Designing a nanobody against a loop-rich site on a Photorhabdus protein

This site mixes greasy and charged side chains on a surface made mostly of loops. A binder has to cover the hydrocarbon while leaving nearby charges either paired or exposed to water. The target is a protein, or possibly one domain of it, encoded in genome segment 11/17 of Photorhabdus luminescens subsp. laumondii TTO1.

Target sequence: MPGGILRKGSLLIPSGYTDHLYIICCDPVFYPKKTKTCFLAVNISSLKLDIPYDRTCILNCGDHPFIRHPSFVFYGRADIFGSVTVEQHMAAGDIKIHEPCGDSVFDRILSGFDISPHVTLEIRNFYKKYCIN

Starting nanobody: QVQLVETGGGLVQAGGSLRLSCAASGNISRITEQGWFRQAPGKQRELVAAINVGGSTRYADSVKGRFTISRDNTKGSVYLQMNSLKPEDTAVYYCAALVLLSVRDVKVYWGRGTQVTVSS

A model of the two together, with the target as the first chain:
């Protein structure tokens, strides 16, 4: 098992000048389409006055230790990650593990994959097959 | 509900200064970010400056170093100090507030705007 890549886990992935919170939606699984071990993760982004957002799942202070401002689950930026690639970046210090998501917040996040209009077909199929157990 | 009222607009010569104020009333404890937008005739409304309740600020590139946003945390009032004004700063300035309505919903509230005119 890859260390630290677990269902309900959290990753800090760098983008531009800051790290972005991702919630791991399943344990790593073999994904036949890519012939490698993968997992689904979804981005959490802060709400700002001038930036459009996904209204499906709004989070706030107390929902996760990394969340210090009202935030939304950015289902349009959910992605299927290769486990080996993420582990290499973790070993290099680029990607960091953070505190796991609590059960009730995690259930809200997962439920949004059925609701958000921004979830792509590939993501929805992966979610339904590997993430809802 | 939140109501926002801007004051401090007016006519000023290029190189001059103005200070805009935004009074907030209603459920101000639910405000998470406040800011100033501006709209010149025939142009889209643009963010000028924003400040969150933690004090972190952001500015449009065109105003960095000239404008300063600040907030009275007790009253929820927001201020925009505008220095070294240029004719290009001429616009209606709007106060805005991002308000948390529930665990699942947010809304942006707007003031009616105040005119700033910078003469050459």
């Amino acid at each position: 098992m890859p260390g630290g890549i677990l269902r309900k886990g959290s990753l800090l992935i760098p983008s531009g000048y800051t790290d972005h919170l991702y919630i791991i939606c399943c344990d790593p699984v073999f994904y036949p389409k890519k012939t490698k071990t993968c997992f689904l993760a979804v981005n959490i982004s802060s709400l700002k006055l001038d930036i459009p957002y996904d209204r499906t799942c709004i989070l706030n202070c107390g929902d996760h230790p990394f969340i210090r401002h009202p935030s939304f689950v950015f289902y349009g930026r959910a992605d299927i990650f290769g486990s080996v690639t993420v582990e290499q970046h973790m070993a290099a210090g680029d990607i960091k593990i953070h505190e796991p998501c609590g059960d009730s917040v995690f259930d809200r996040i997962l439920s949004g994959f059925d609701i958000s209009p921004h979830v792509t077909l590939e993501i929805r199929n992966f979610y339904k097959k590997y993430c809802i157990n | 509900q939140v109501q926002l009222v801007e004051t401090g607009g007016g006519l000023v010569q290029a190189g001059g200064s103005l200070r805009l104020s935004c009074a907030a009333s209603g459920n101000i404890s639910r405000i998470t970010e406040q800011g100033w937008f501006r709209q010149a005739p025939g142009k889209q409304r643009e963010l000028v400056a924003a400040i969150n309740v933690g004090g972190s600020t952001r500015y449009a590139d065109s105003v960095k170093g000239r404008f300063t946003i600040s907030r009275d945390n007790t009253k929820g009032s927001v201020y925009l100090q505008m220095n070294s004004l240029k004719p290009e700063d001429t616009a209606v300035y709007y106060c805005a507030a991002l308000v948390l309505l529930s665990v699942r919903d947010v809304k942006v509230y707007w003031g009616r705007g105040t005119q700033v005119t910078v003469s050459s």

All structures and outcomes here, including every effect on binding, are computational predictions rather than measurements. Numbering runs sequentially along each chain and follows no antibody scheme. Edits are always to the binder, and each round is compared with the parent, the best design so far.

At the start, the binder's E33, F37, L98 and V108 surround target L49, with E33 also hydrogen-bonding to its backbone. Binder R58 forms a salt bridge with target D50, and binder V106 rests against target L47 and Y53.

Round 1. L98Y, in CDR3, ranks far worse. The parent's leucine lies against target L47, K48 and L49, whereas the tyrosine variant cannot be placed on the target with confidence. A longer, rigid ring with a polar tip may not fit the space that a branched aliphatic side chain fills. L98 stays.

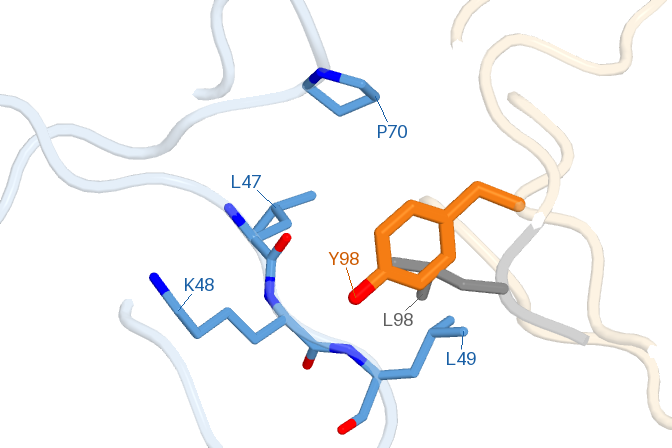
L98Y beside target L47, K48, L49 and P70, with the old side chain gray, the new one orange and target residues blue. Only one of the repeated predictions is pictured each time, with dashes for its possible hydrogen bonds; only those that persist from model to model count as bonds in the text.

Round 2. R58V, in CDR2, is predicted to be very harmful. The arginine pairs with target D50 and lies along target K48, despite sharing its charge. Valine has neither the reach nor the charge for that salt bridge, a likely reason why no reliable complex emerges. The parent keeps R58.

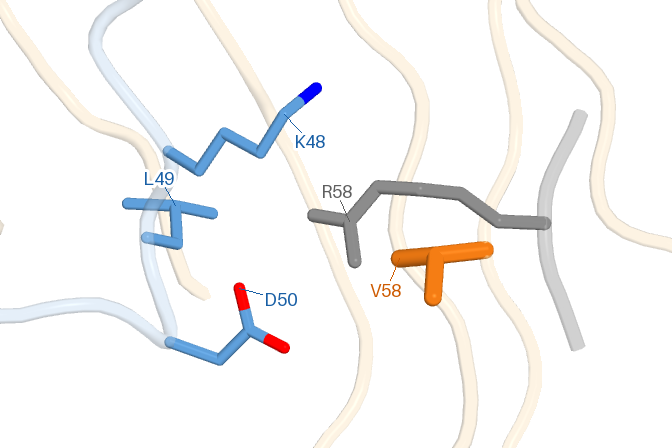
R58V with target K48, L49 and D50.

Round 3. G54D, also in CDR2, is predicted to be harmless, ranking about level with the parent. Glycine has no lasting contact, while aspartate touches target H69 and hydrogen-bonds to it. Binder L100 also reaches target N60. The new contacts bring no net gain, perhaps because the carboxylate gives up water to make its bond, and the edit is not kept.

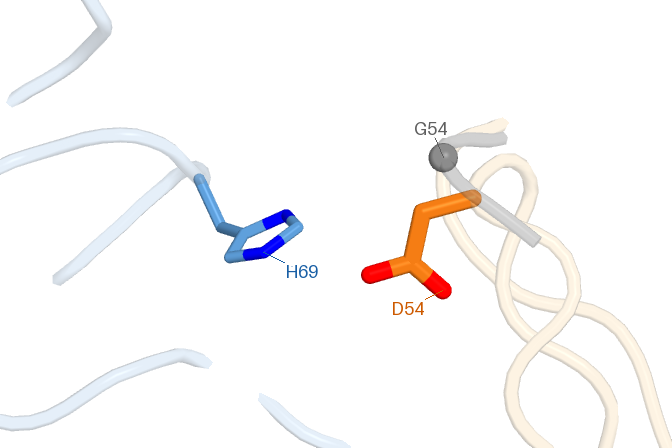
G54D next to target H69.

Round 4. N52I, R58Y and V106T together rank far worse and are dropped. In the parent, CDR2's N52 only grazes target H69, R58 pairs with target D50, and CDR3's V106 covers target L47 and Y53. The variant has no dependable binding geometry. Losing the positive charge at 58 could be enough, as round 2 suggests, but the other edits may contribute.

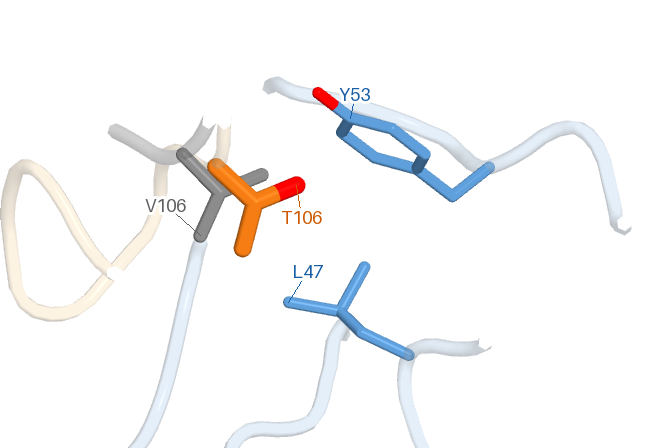
V106T near target L47 and Y53, with the variant overlaid on the parent's pose.

Round 5. The combination of T32S, Q34M and G54D is predicted to be helpful. In CDR1, serine keeps threonine's contact with target P70, and methionine, like glutamine, only brushes target L49. D54 settles against target H69. Elsewhere, binder E33 gains contact with target K48, N52 with target H69 and A96 with target L49, suggesting a snugger fit overall. G54D made no difference alone, and no single edit can be credited. All three enter the new parent.

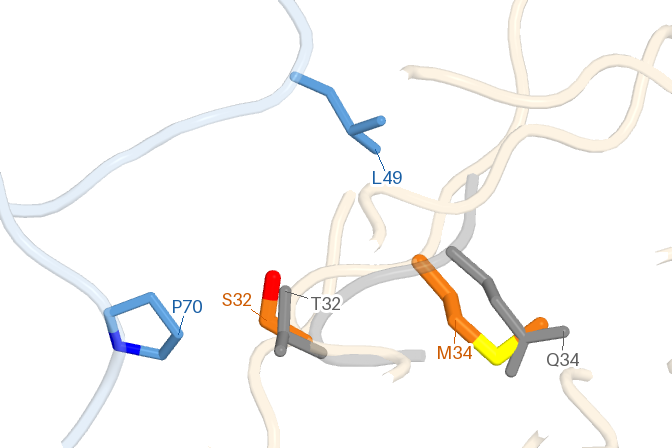
T32S and Q34M with target L49 and P70.

Round 6. R104Y, in CDR3, leaves the ranking essentially unchanged. Arginine skims target R55 and I58, and tyrosine does the same while also skimming target R108. Binder D54 gains a salt bridge with target R68, but L100 loses contact with target P70. Position 104 appears peripheral, and the parent stands.

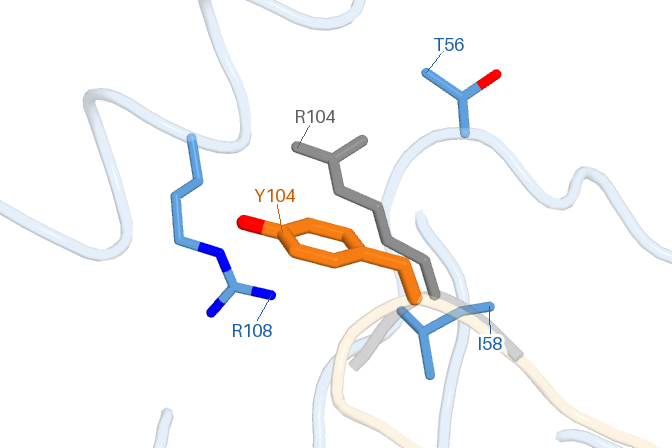
R104Y among target T56, I58 and R108.

Round 7. V103G, in CDR3, ranks better. Valine makes only glancing contact with target I58 and R108, and glycine makes none that persists, but the neighbouring binder R104 now rests on target I58. Glycine allows backbone angles that valine resists, so the loop may settle more comfortably. The edit is carried forward.

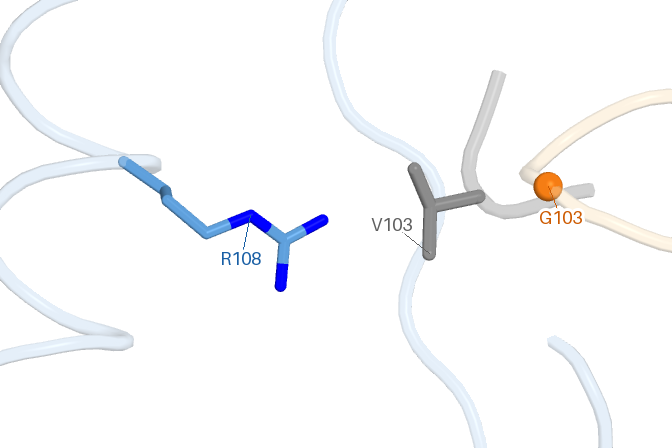
V103G near target R108.

Round 8. S32N, R58K and V106P are predicted to be harmless as a set, with no gain. Asparagine still meets target P70. Lysine preserves the salt bridge to target D50, though not the contact with target K48. Proline covers target L47 and Y53 as valine does, and adds target I58. Binder D105 pairs with target R55, while L98 loses target K48 and R104 shifts from target I58 to R108. Retaining a cation at 58 and a nonpolar side chain at 106 plausibly explains the tolerance. The parent is unchanged.

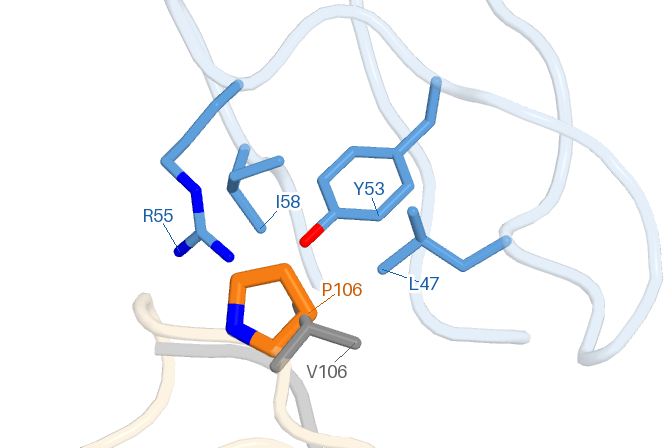
V106P with target L47, Y53, R55 and I58.

Round 9. With N52D, T57A and R104Y, the design ranks about the same. Aspartate at 52 keeps the contact with target H69, and CDR2 position 57 stays off the target. Tyrosine at 104 removes a positive charge from beside target R108, lies against target I58, L59 and R108, and hydrogen-bonds to target D63. This attractive chemistry yields no net benefit, and none of the edits is kept.

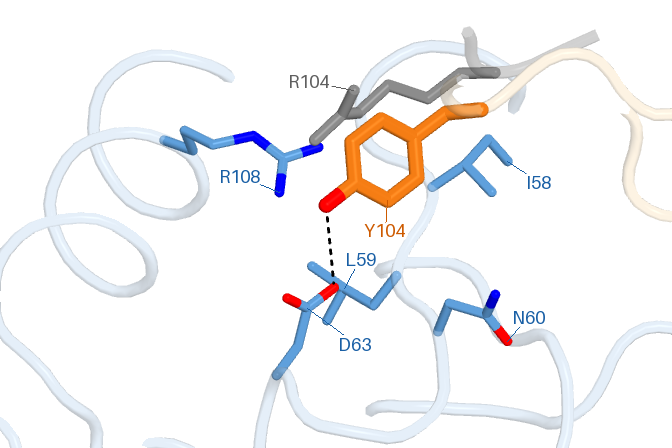
R104Y with target I58, L59, N60, D63 and R108.

Round 10. D54A, L100G and V108L are together predicted to be harmful. Alanine loses the hydrogen bond that D54 makes to target H69 in the parent. In CDR3, glycine at 100 gives up most of leucine's contact with target N60 and P70, and leucine at 108 meets target L49 less closely than valine. Binder R58 trades its salt bridge for a hydrogen bond to the target L49 backbone, G103 bonds to target N60, and N52 and A96 lose their contacts. The damage seems spread across the interface, and the set is discarded.

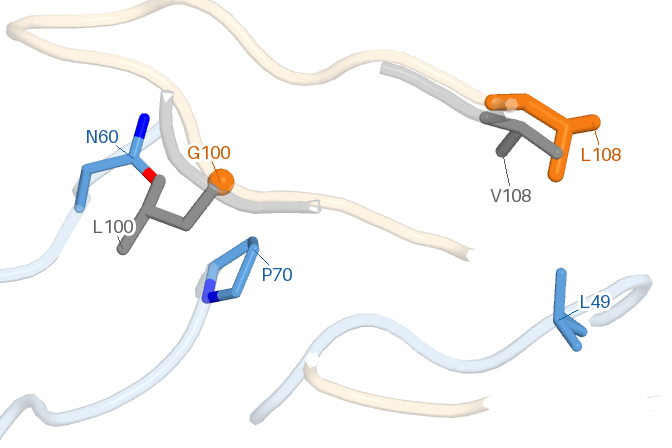
L100G and V108L with target L49, N60 and P70, the parent overlaid on the variant's pose.

Round 11. M34K, L98D and V106G rank far worse, so the parent remains. No trustworthy complex is predicted. The edits put charges where M34 and L98 face target L49, and remove the side chain that covers target L47 and Y53. Any of these could disrupt a greasy patch, and their effects cannot be separated.

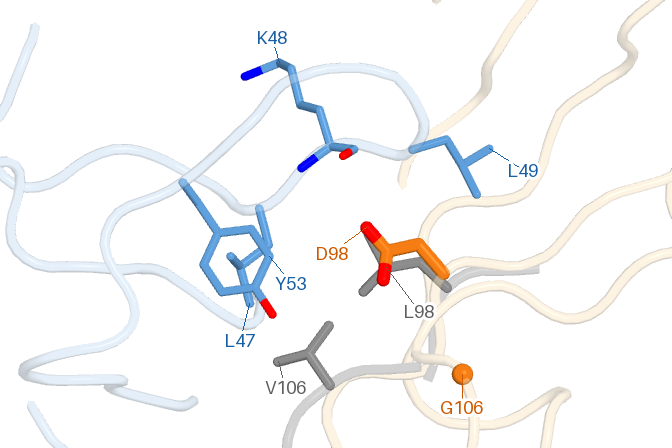
L98D and V106G near target L47, K48, L49 and Y53, with the variant overlaid on the parent's pose.

Round 12. L100W ranks worse. Tryptophan touches target N60 and P70 just as leucine does, but binder D54 loses its hydrogen bond to target H69, L98 loses target K48, and V106 loses target Y53. The bulky ring may lever the binder away from its other contacts. Leucine is retained.

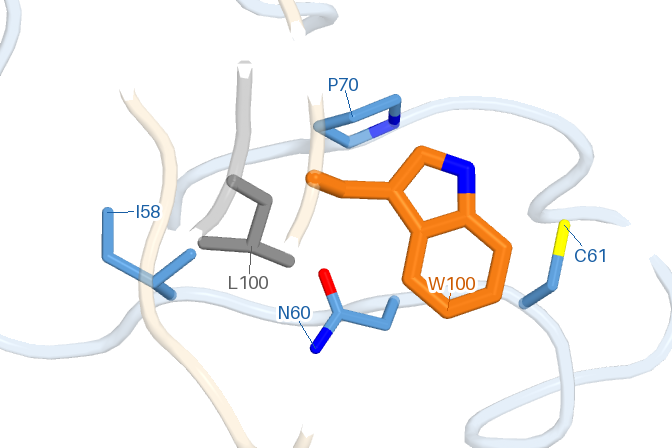
L100W with target I58, N60, C61 and P70.

Round 13. D54N is predicted to be harmful. The parent's hydrogen bond to target H69 fades to a faint touch, and binder E33 loses contact with target K48. The side chains are similar in size, so the carboxylate may suit the histidine better than an amide does, although glycine served equally well in round 3. D54 stays.

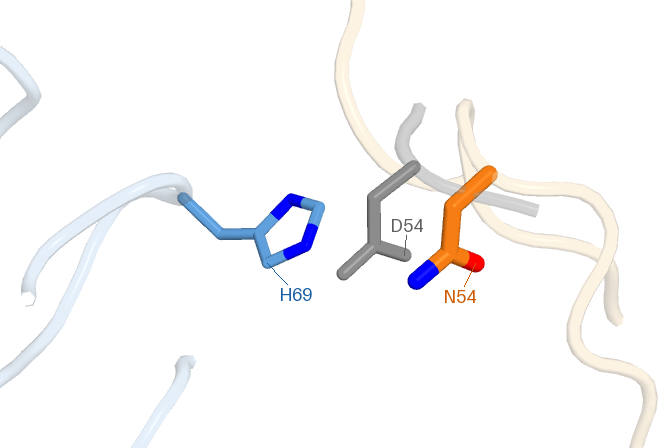
D54N next to target H69.

Round 14. S32G, in CDR1, is predicted to be helpful and makes the new parent. Contact with target P70 becomes marginal, binder D54 loses its hydrogen bond to target H69, and binder E33 ends up near the similarly charged target D50. These changes do not explain the gain. Extra backbone freedom beside E33 is one possibility.

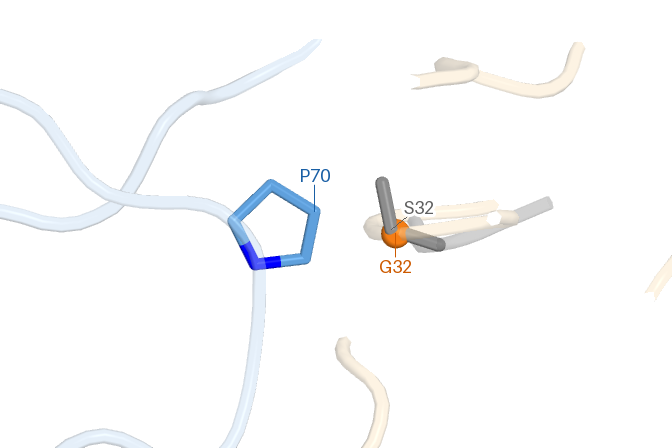
S32G beside target P70.

Round 15. N52S, R58E and V108I rank far worse and are set aside. Serine exchanges target H69 for a hydrogen bond to target K48, and isoleucine keeps valine's contact with target L49. Binder E33 gains a salt bridge to target K48 and sheds its unfavourable proximity to target D50. Glutamate at 58, however, holds no contact, and the bridge to D50 is gone. The charge reversal is the likeliest cause given round 2, though it is not tested alone.

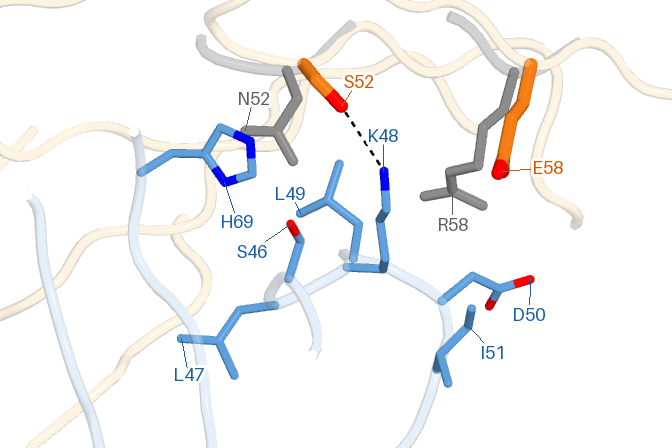
R58E and N52S with the target stretch from S46 to I51, and target H69.

Round 16. S56D, in CDR2, ranks worse and is not kept. Neither side chain makes lasting contact with the target. Binder D54 gains a salt bridge to target R68 and a hydrogen bond to target H69, and L98 reaches target P70, while N52 loses target H69. The contacts offer no clear explanation, though another acid so near D54 might strain the loop.

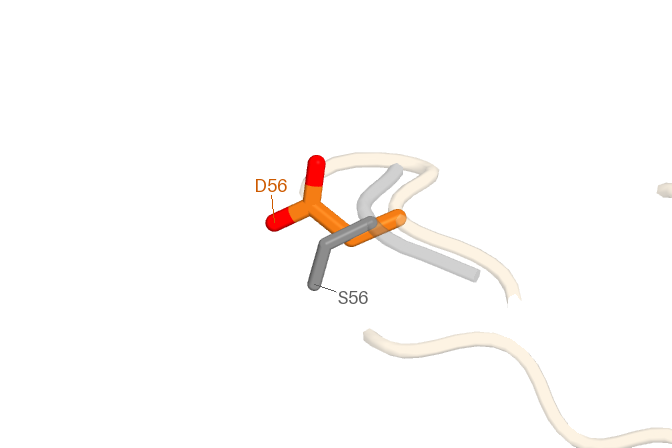
S56D, with no target residue close enough to be drawn.

Round 17. R104Y, now on the parent with glycines at 32 and 103, is again predicted to be harmless but no better. Arginine sits against target R108, positive charge beside positive charge, whereas tyrosine lies on target I58 and L59. Relieving the apparent repulsion gains nothing, perhaps because water already screens it. R104 stays.

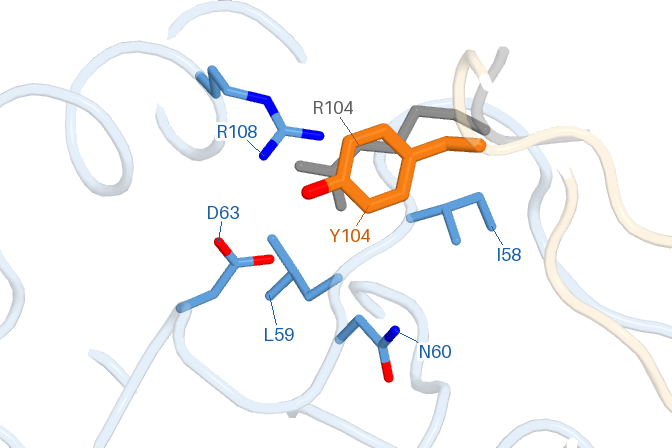
R104Y with target I58, L59, N60, D63 and R108.

The best design is the parent from round 14, which differs from the start by T32G, Q34M, G54D and V103G. It ranks far better than the starting nanobody, and its interface is predicted with confidence.

Final nanobody: QVQLVETGGGLVQAGGSLRLSCAASGNISRIGEMGWFRQAPGKQRELVAAINVDGSTRYADSVKGRFTISRDNTKGSVYLQMNSLKPEDTAVYYCAALVLLSGRDVKVYWGRGTQVTVSS

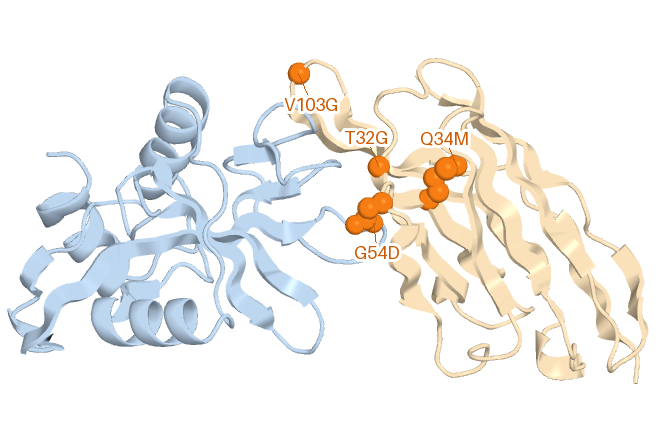
The whole final complex, with the target pale blue, the binder pale orange and side chains that differ from the start as orange spheres.

The predictions favor a binder built around the target's L47 to D50 loop. Binder E33 hydrogen-bonds to the backbone of target L49, while F37, A96, L98 and V108 enclose its side chain. Position 98 is best left as leucine. Position 58 wants a long cation for target D50: arginine, or lysine in the combination tried. A compact nonpolar residue at 106 suits target Y53.

Around this core, the predictions favor leucine at 100 against target I58, N60 and P70, and aspartate over asparagine at 54, where binder residues 52 to 54 meet target H69. Glycine is preferred at 32 and 103, although it offers little or no contact. Position 104 accepts arginine or tyrosine equally.

They weigh against large aromatic rings at 98 or 100, a neutral or acidic residue at 58, and aspartate at 56. Designs that add charge to the greasy patch or strip the side chain from 100 or 106 also rank worse, though those edits are seen only in combination. An extra hydrogen bond or salt bridge at the rim is not, by itself, a sign of better predicted binding.